Researcher: This site on a bacterial MPN domain-containing protein mixes greasy side chains with charged ones, so a binder has to displace water from a chemically uneven surface.

The target sequence: MSQLIIPQQIFEEMIAHCKEGYPNEACGILAGSGNEVSKIYRMTNIENSPVTYMLDPKEQFNVMKDMREGNLSMIAIFHSHPSSAAYPSQRDVSLAFYEDAVYIIVSLMQKEPVVKGFLIKEGEIKETEIILKA

The starting minibinder, 89 residues long: LEELIRDFTPRERRVFFALVQIIRKNYPDDAGEVSEEELYRILAEVVRLVRAGRVDEAAAVLRRHFPDIPEDEARAYLRYQHHMIQRGR

A model of the two together, with the target as the first chain:
């Protein structure tokens, strides 16, 4: 997937969710069909940490069920970097086992958030383009 | 209960208690057919299998006791938890 299409409202919701979690990492899932996002799941970082995150396992179960019932695919997993750049850490790479998903990183290091998406497969990182849709 | 999960890491405990809550909320009839002690024993075994990377076996144990859980969802969920548990070890 070289391009990821995100409705502007969902993109803004993702950023707002990440800002609300500051100074801790925030996380969630973007779902949809093909390369077009249609739903955001704002999730809880159960670790409450500025440098690590773990999706709440109970919420993840409910999200996976909701996506199945709604015939949605997981298109992206996002998390924030409160104090670092929008680029996958070595830890992010080692835990990127959903090879078909885009890993979106929302950096809050600068005053204006920087958002980037990546495909991570077998340790190799390739940046994907994020296209905002009105 | 403490003896069953004494050696669990914090992430393993979070997965264990999440599974307890998931089963009680979503499969209450099946959960009510076993004692609380037996439910804990079953789900602790599932987490130990997940810890060991034996995700297919963990899914089989889970589905043997709670057969309404779709197989591919159980496997995908437990595989994700295996990777997250490894980060916490």
């Amino acid at each position: 997937m070289s391009q990821l299409i995100i409705p502007q409202q969902i993109f803004e919701e993702m950023i707002a969710h990440c800002k609300e979690g500051y100074p801790n990492e925030a996380c969630g899932i973007l779902a949809g069909s093909g390369n077009e996002v249609s739903k955001i799941y704002r999730m809880t970082n159960i670790e409450n940490s500025p440098v690590t995150y773990m999706l709440d396992p109970k919420e993840q179960f409910n999200v996976m069920k909701d996506m199945r019932e709604g015939n949605l695919s997981m298109i992206a997993i996002f998390h924030s970097h409160p104090s670092s750049a929008a680029y996958p850490s070595q830890r992010d790479v080692s835990l990127a086992f959903y090879e078909d998903a885009v890993y979106i990183i929302v950096s809050l290091m600068q005053k204006e958030p920087v958002v980037k998406g990546f495909l991570i497969k077998e340790g190799e990182i390739k940046e994907t383009e994020i296209i905002l849709k009105a | 209960l403490e003896e069953l999960i004494r050696d669990f890491t914090p992430r393993e405990r979070r997965v264990f208690f999440a599974l307890v809550q998931i089963i009680r909320k979503n499969y209450p009839d099946d959960a009510g057919e076993v004692s609380e002690e037996e439910l804990y024993r079953i789900l602790a075994e599932v987490v130990r299998l997940v810890r060991a990377g034996r995700v297919d076996e963990a899914a089989a144990v889970l589905r043997r006791h709670f057969p309404d859980i779709p197989e591919d969802e159980a496997r995908a969920y437990l595989r994700y938890q295996h990777h997250m548990i490894q980060r916490g070890r």

Modeller: Binder helices 1 and 5 face the site. Every structure and outcome here is computed, and none is measured in a laboratory.

Researcher: Take I22L with E73Q. Binder Ile22 rests against target Lys58 and Phe61, while binder Glu73 forms a salt bridge with target Arg68.

Modeller: The pair is predicted to be strongly deleterious, so the start remains the working design. No reliable bound arrangement emerges, and the two effects cannot be separated.

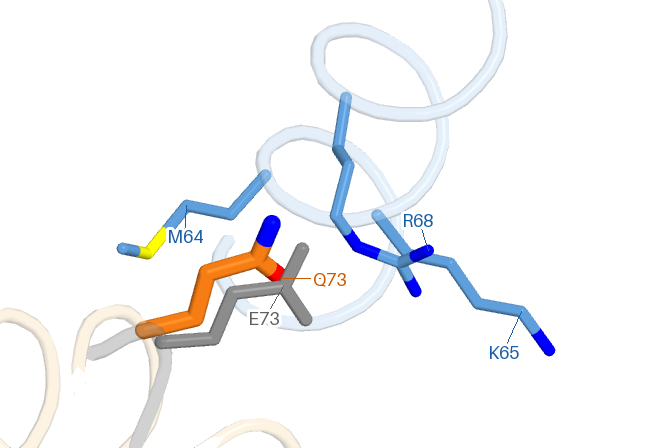
E73Q overlaid on the earlier pose near target Met64, Lys65 and Arg68, with the old side chain gray, the new orange and target residues blue. Each close-up shows one of several predicted models, with close polar atoms joined by dashes; the text follows the consensus of the predictions, so the two can differ.

Researcher: What about K25E? Binder Lys25 has no lasting contact with the target.

Modeller: It is predicted to strengthen binding and enters the working design. Glu25 forms a salt bridge with target Lys58, so reversing the charge probably turns a mild repulsion into an attraction.

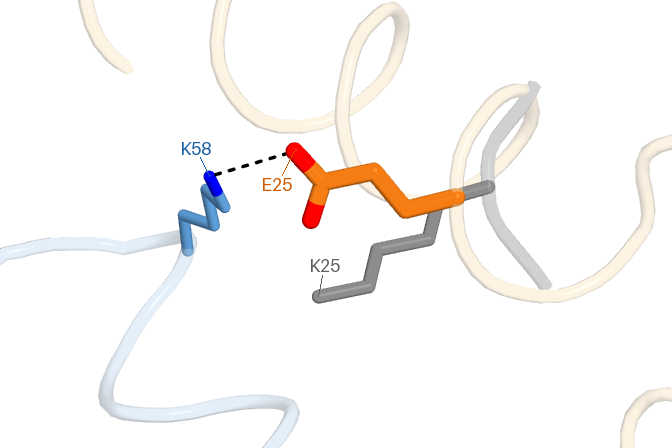
K25E beside target Lys58.

Researcher: And R11E with D72L? Binder Arg11 pairs with target Glu47, touches Met54 and lies near the like-charged Arg91. Binder Asp72 has no steady partner.

Modeller: The calculation heavily disfavors this variant, and it is dropped. Its placement is too uncertain to assign contacts. Glu11 might repel target Glu47, but either edit could be responsible.

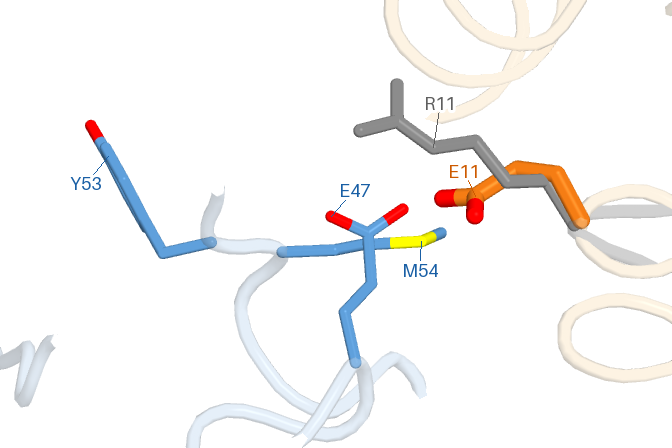
R11E overlaid on the earlier pose near target Glu47, Tyr53 and Met54.

Researcher: How do R14Y and R87N fare together? Binder Arg14 touches target Ile46, and binder Arg87 lies against target Ser94 and Leu95.

Modeller: The variant is expected to be a weaker binder and is set aside. Tyr14 still meets Ile46, while Asn87 keeps only Leu95. Its shorter reach may matter, though neither edit is isolated.

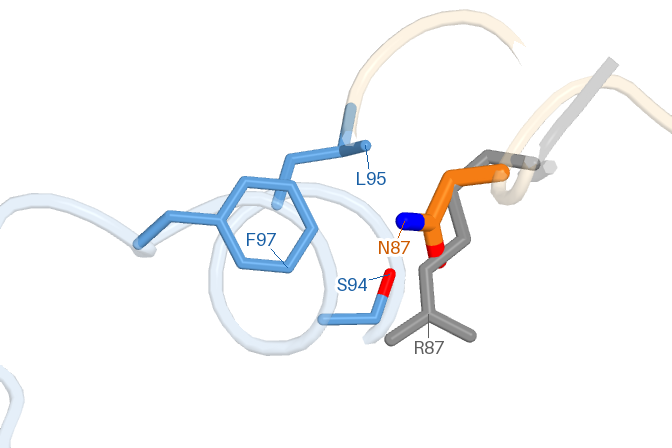
R87N with target Ser94, Leu95 and Phe97.

Researcher: Consider R11Y with R14I, replacing the helix 1 arginines that contact target Glu47, Met54 and Ile46.

Modeller: Together they are predicted to be beneficial, and both join the working design. Tyr11 covers target Ile46, Met54 and Pro57, and Ile14 also meets Ile46 and Pro57. Burying this nonpolar patch seems to outweigh the lost salt bridge, with credit going to the pair. Binder Asn26 also switches its hydrogen bond from target Lys65 to Asn62.

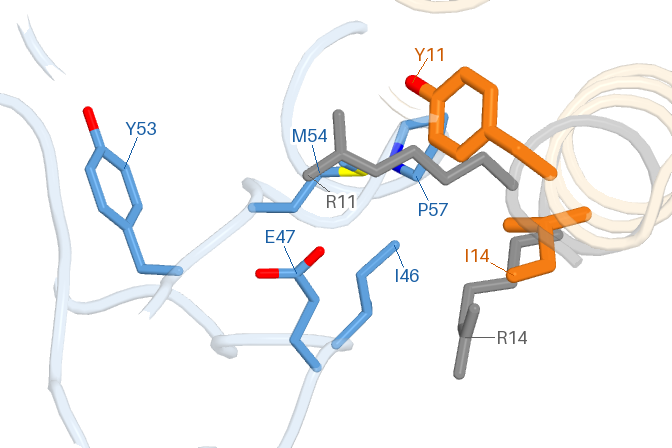
R11Y and R14I with target Ile46, Glu47, Met54 and Pro57.

Researcher: On helix 5, binder Tyr80 sits against target Gln60, Phe97 and Tyr98. What does Y80H do?

Modeller: It is predicted to weaken binding, so tyrosine stays. His80 hydrogen-bonds to Gln60 and Tyr98 but loses Phe97, and some contacts around the start of helix 5 disappear. The new polar bonds apparently cannot replace the larger ring's packing.

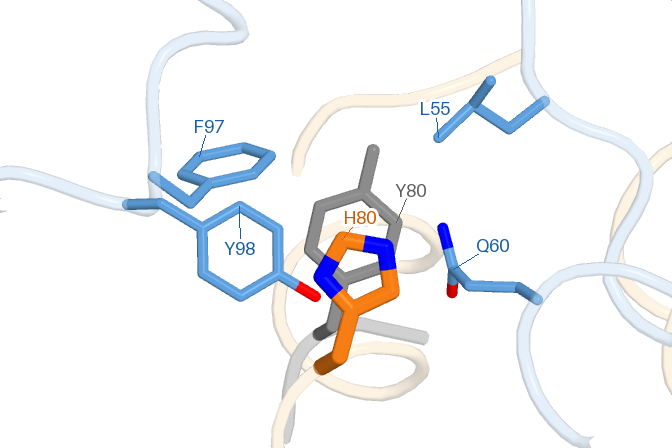
Y80H among target Leu55, Gln60, Phe97 and Tyr98.

Researcher: And E73L? Binder Glu73 now pairs with target Arg68 and hydrogen-bonds to the Lys65 backbone.

Modeller: This variant is expected to be a much stronger binder and becomes the working design. Leu73 nestles against target Phe61, Met64 and Lys65, while binder Asp72 takes over the salt bridge to Arg68. The design probably gains hydrophobic burial without sacrificing a charge pair.

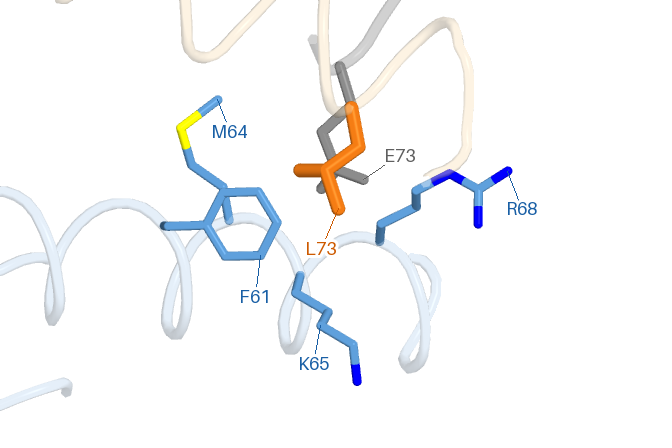
E73L with target Phe61, Met64, Lys65 and Arg68.

Researcher: What about D72Q with Y80L? These replace the partner of target Arg68 and the ring against target Gln60, Phe97 and Tyr98.

Modeller: The combination is disfavored by the calculation and is not kept. Gln72 lets go of Arg68, while Leu80 keeps the tyrosine's neighbors. The missing charge, the missing ring or both could account for it.

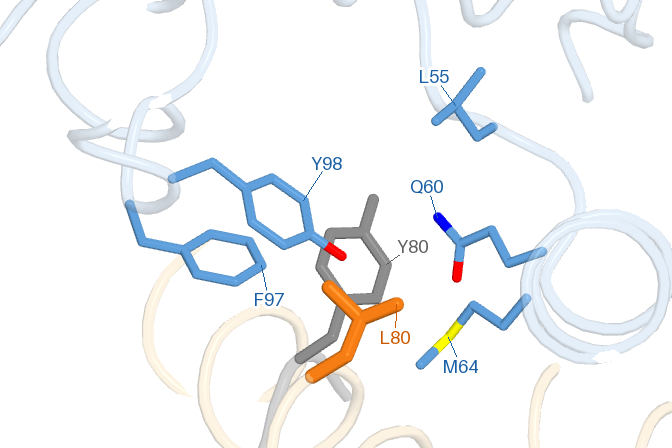
Y80L near target Gln60, Phe97 and Tyr98.

Researcher: Take L73H with Q81E. Binder Leu73 contacts target Phe61, Met64 and Lys65, and binder Gln81 just grazes target Pro57.

Modeller: Predicted binding is much weaker, and the working design stands. His73 keeps those neighbors and hydrogen-bonds to the Phe61 backbone, while Glu81 presses against Pro57. Both put polar groups on nonpolar surface, where shedding water may be costly, but their shares are unknown.

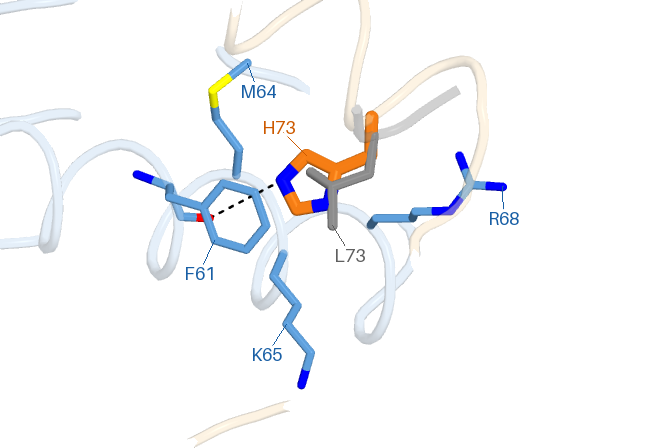
L73H with target Phe61, Met64, Lys65 and Arg68.

Researcher: What if that same leucine changes alone, with L73Y?

Modeller: The edit is predicted to be highly deleterious, so leucine remains. Tyr73 touches the same target residues plus Arg68, but binder Asp72 loses its packing against Arg68, and binder His83 leaves target Leu95. A bulky ring may shift how helix 5 sits.

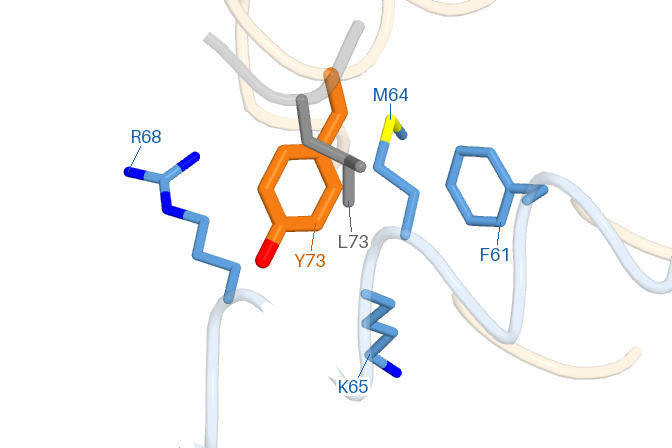
L73Y beside target Phe61, Met64, Lys65 and Arg68.

Researcher: How about Y80M with Q81W? Binder Tyr80 meets target Gln60, Phe97 and Tyr98, and binder Gln81 skims target Pro57.

Modeller: The calculation strongly disfavors the pair, and neither is adopted. Met80 loses Tyr98. Trp81 reaches target Met54 and Pro57, while binder Tyr11 and Val15 lose Pro57. Tryptophan may crowd out helix 1, although the methionine could also contribute.

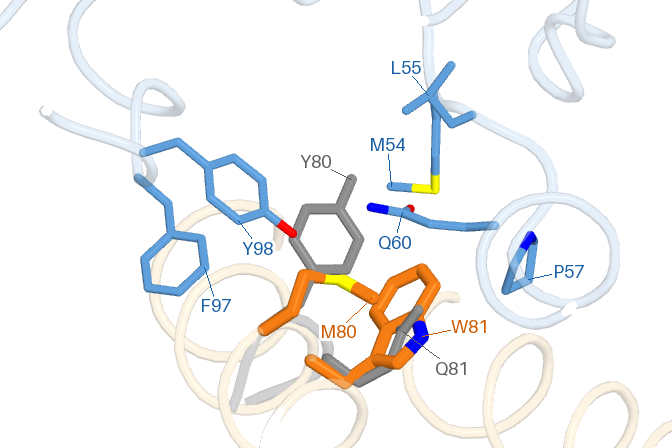
Y80M and Q81W with target Met54, Pro57, Gln60, Phe97 and Tyr98.

Researcher: And L73F, where the binder's leucine lies against target Phe61, Met64 and Lys65?

Modeller: A far weaker binder is expected, so the edit is dropped. The variant has no dependable position on the target. Since phenylalanine is also hydrophobic, the preference for leucine probably reflects size and shape.

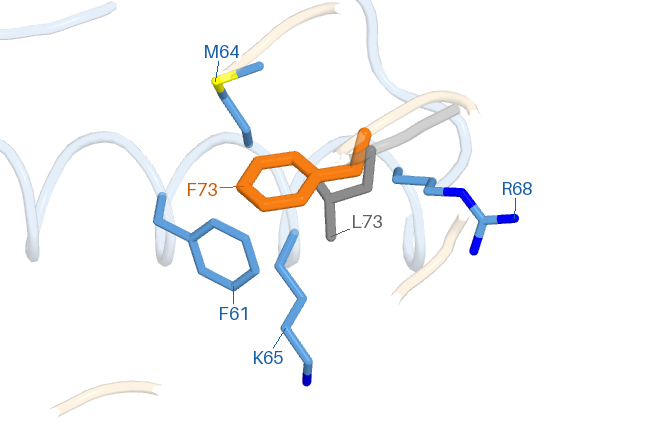
L73F overlaid on the earlier pose near target Phe61, Met64, Lys65 and Arg68.

Researcher: Binder Glu25 forms a salt bridge with target Lys58. What happens with E25Q?

Modeller: That is predicted to weaken binding, and glutamate stays. Gln25 only brushes Lys58. The two side chains are similar in size, which suggests that the charge is what counts.

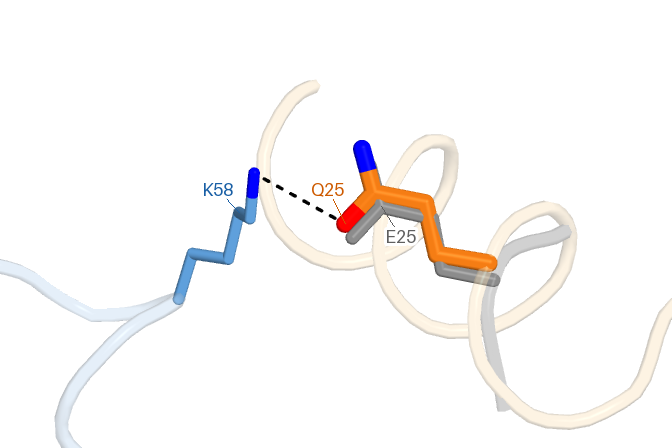
E25Q beside target Lys58.

Researcher: What about I22H? Binder Ile22 sits against target Lys58 and Phe61.

Modeller: It is heavily disfavored by the calculation and left out. His22 keeps Phe61 and hydrogen-bonds to target Asn62, but loses Lys58, while binder Asn26 loses its own bond to Asn62. The polar ring seems to sacrifice packing merely to exchange one hydrogen bond for another.

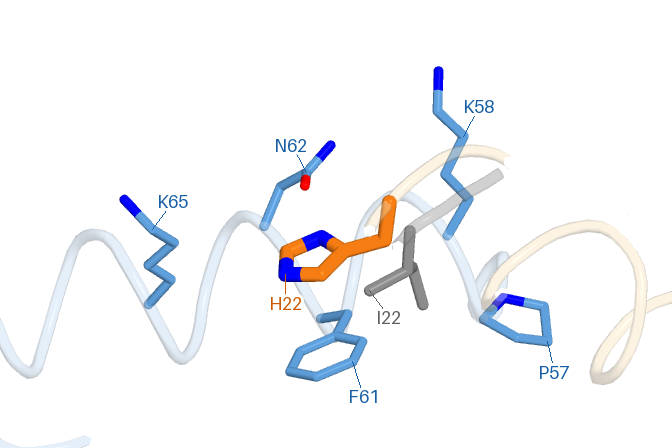
I22H with target Lys58, Phe61 and Asn62.

Researcher: And R79N? Binder Arg79 makes only glancing contact with target Phe97.

Modeller: The edit is predicted to be neutral, and the working design keeps arginine. Asn79 touches Phe97 just as lightly, so this position probably contributes little.

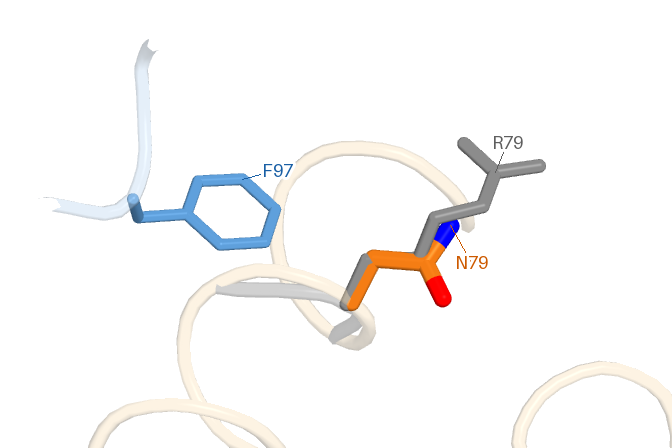
R79N near target Phe97.

Researcher: What does E25Y do, replacing the binder glutamate paired with target Lys58?

Modeller: It is predicted to weaken binding greatly and is not retained. Tyr25 finds no steady partner. Losing the salt bridge is again a likely cost, though the contacts do not explain why tyrosine fares worse than glutamine.

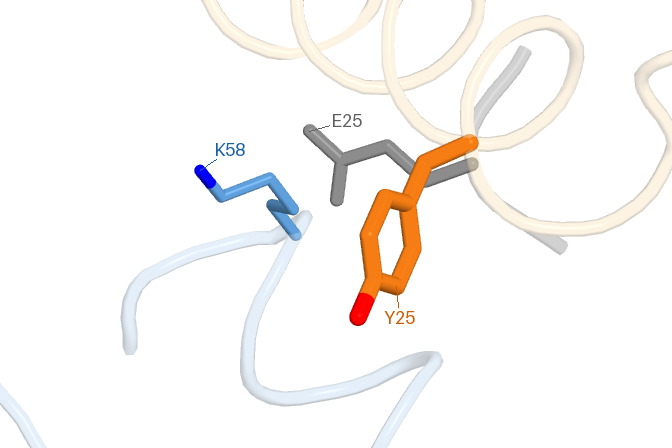
E25Y beside target Lys58.

Researcher: Consider Q81N, where the binder's glutamine hardly reaches target Pro57.

Modeller: The calculation disfavors it, so glutamine remains. Asn81 also just grazes Pro57, but binder Tyr11 and Val15 lose their contact with that proline. The effect may be indirect, through the seating of helix 1.

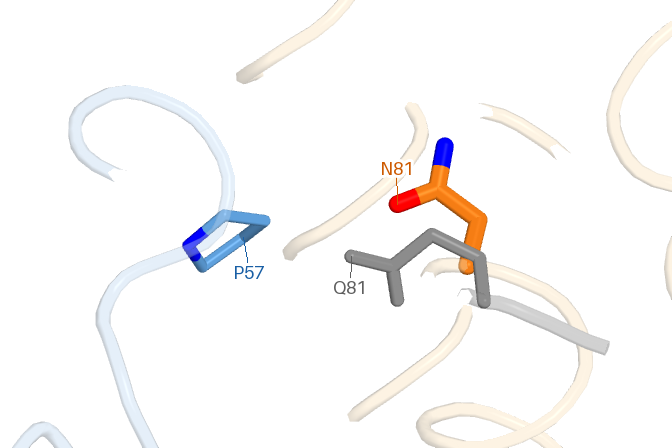
Q81N near target Pro57.

Researcher: And I22W with Y27L? Binder Ile22 touches target Lys58 and Phe61, and Tyr27, in a binder loop, also touches Phe61.

Modeller: This pair is predicted to be strongly deleterious and is set aside. Trp22 keeps both neighbors, adds target Lys65 and hydrogen-bonds to Asn62, while binder Asn26 loses those two partners. Leu27 makes no steady contact. Crowding by tryptophan, uncovering of Phe61 or both may be responsible.

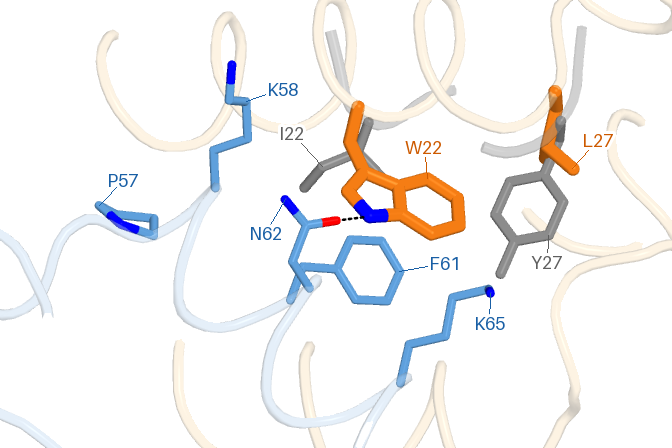
I22W and Y27L with target Lys58, Phe61, Asn62 and Lys65.

Researcher: Which design comes out best overall?

Modeller: The one carrying R11Y, R14I, K25E and E73L. It is expected to be a much stronger binder than the start, and its interface is predicted with confidence.

Its sequence: LEELIRDFTPYERIVFFALVQIIRENYPDDAGEVSEEELYRILAEVVRLVRAGRVDEAAAVLRRHFPDIPEDLARAYLRYQHHMIQRGR

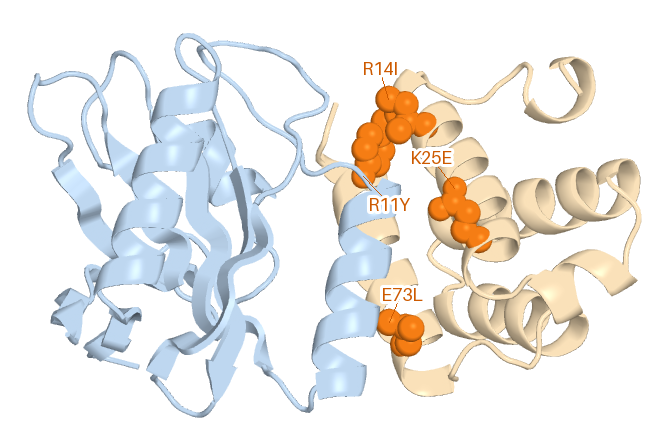
The whole final complex, with the target pale blue, the binder pale orange and side chains that differ from the start as orange spheres.

Researcher: So what does this target want from a binder?

Modeller: The predictions favor well-fitted nonpolar packing flanked by complementary charges. On binder helix 1, that means Tyr11 and Ile14 together over the target's Ile46, Met54 and Pro57 patch, small Val15 and Ala18 against Pro57, and aliphatic Ile22 against target Lys58 and Phe61.

On binder helix 5, they favor a medium-sized aliphatic Leu73 against target Phe61 and Met64, and aromatic Tyr80 against target Phe97 and Tyr98. Binder Tyr77, His83 and Met84 also line the interface, though no variant tests them. Acidic Glu25 and Asp72 on the binder pair with target Lys58 and Arg68, with the clearer evidence for Glu25.

The calculations argue against rings at binder positions 22 and 73, removing the charge at 25, and replacing Tyr80 or Gln81. They also caution against adding a hydrogen bond or a bulky side chain at the expense of packing already in place.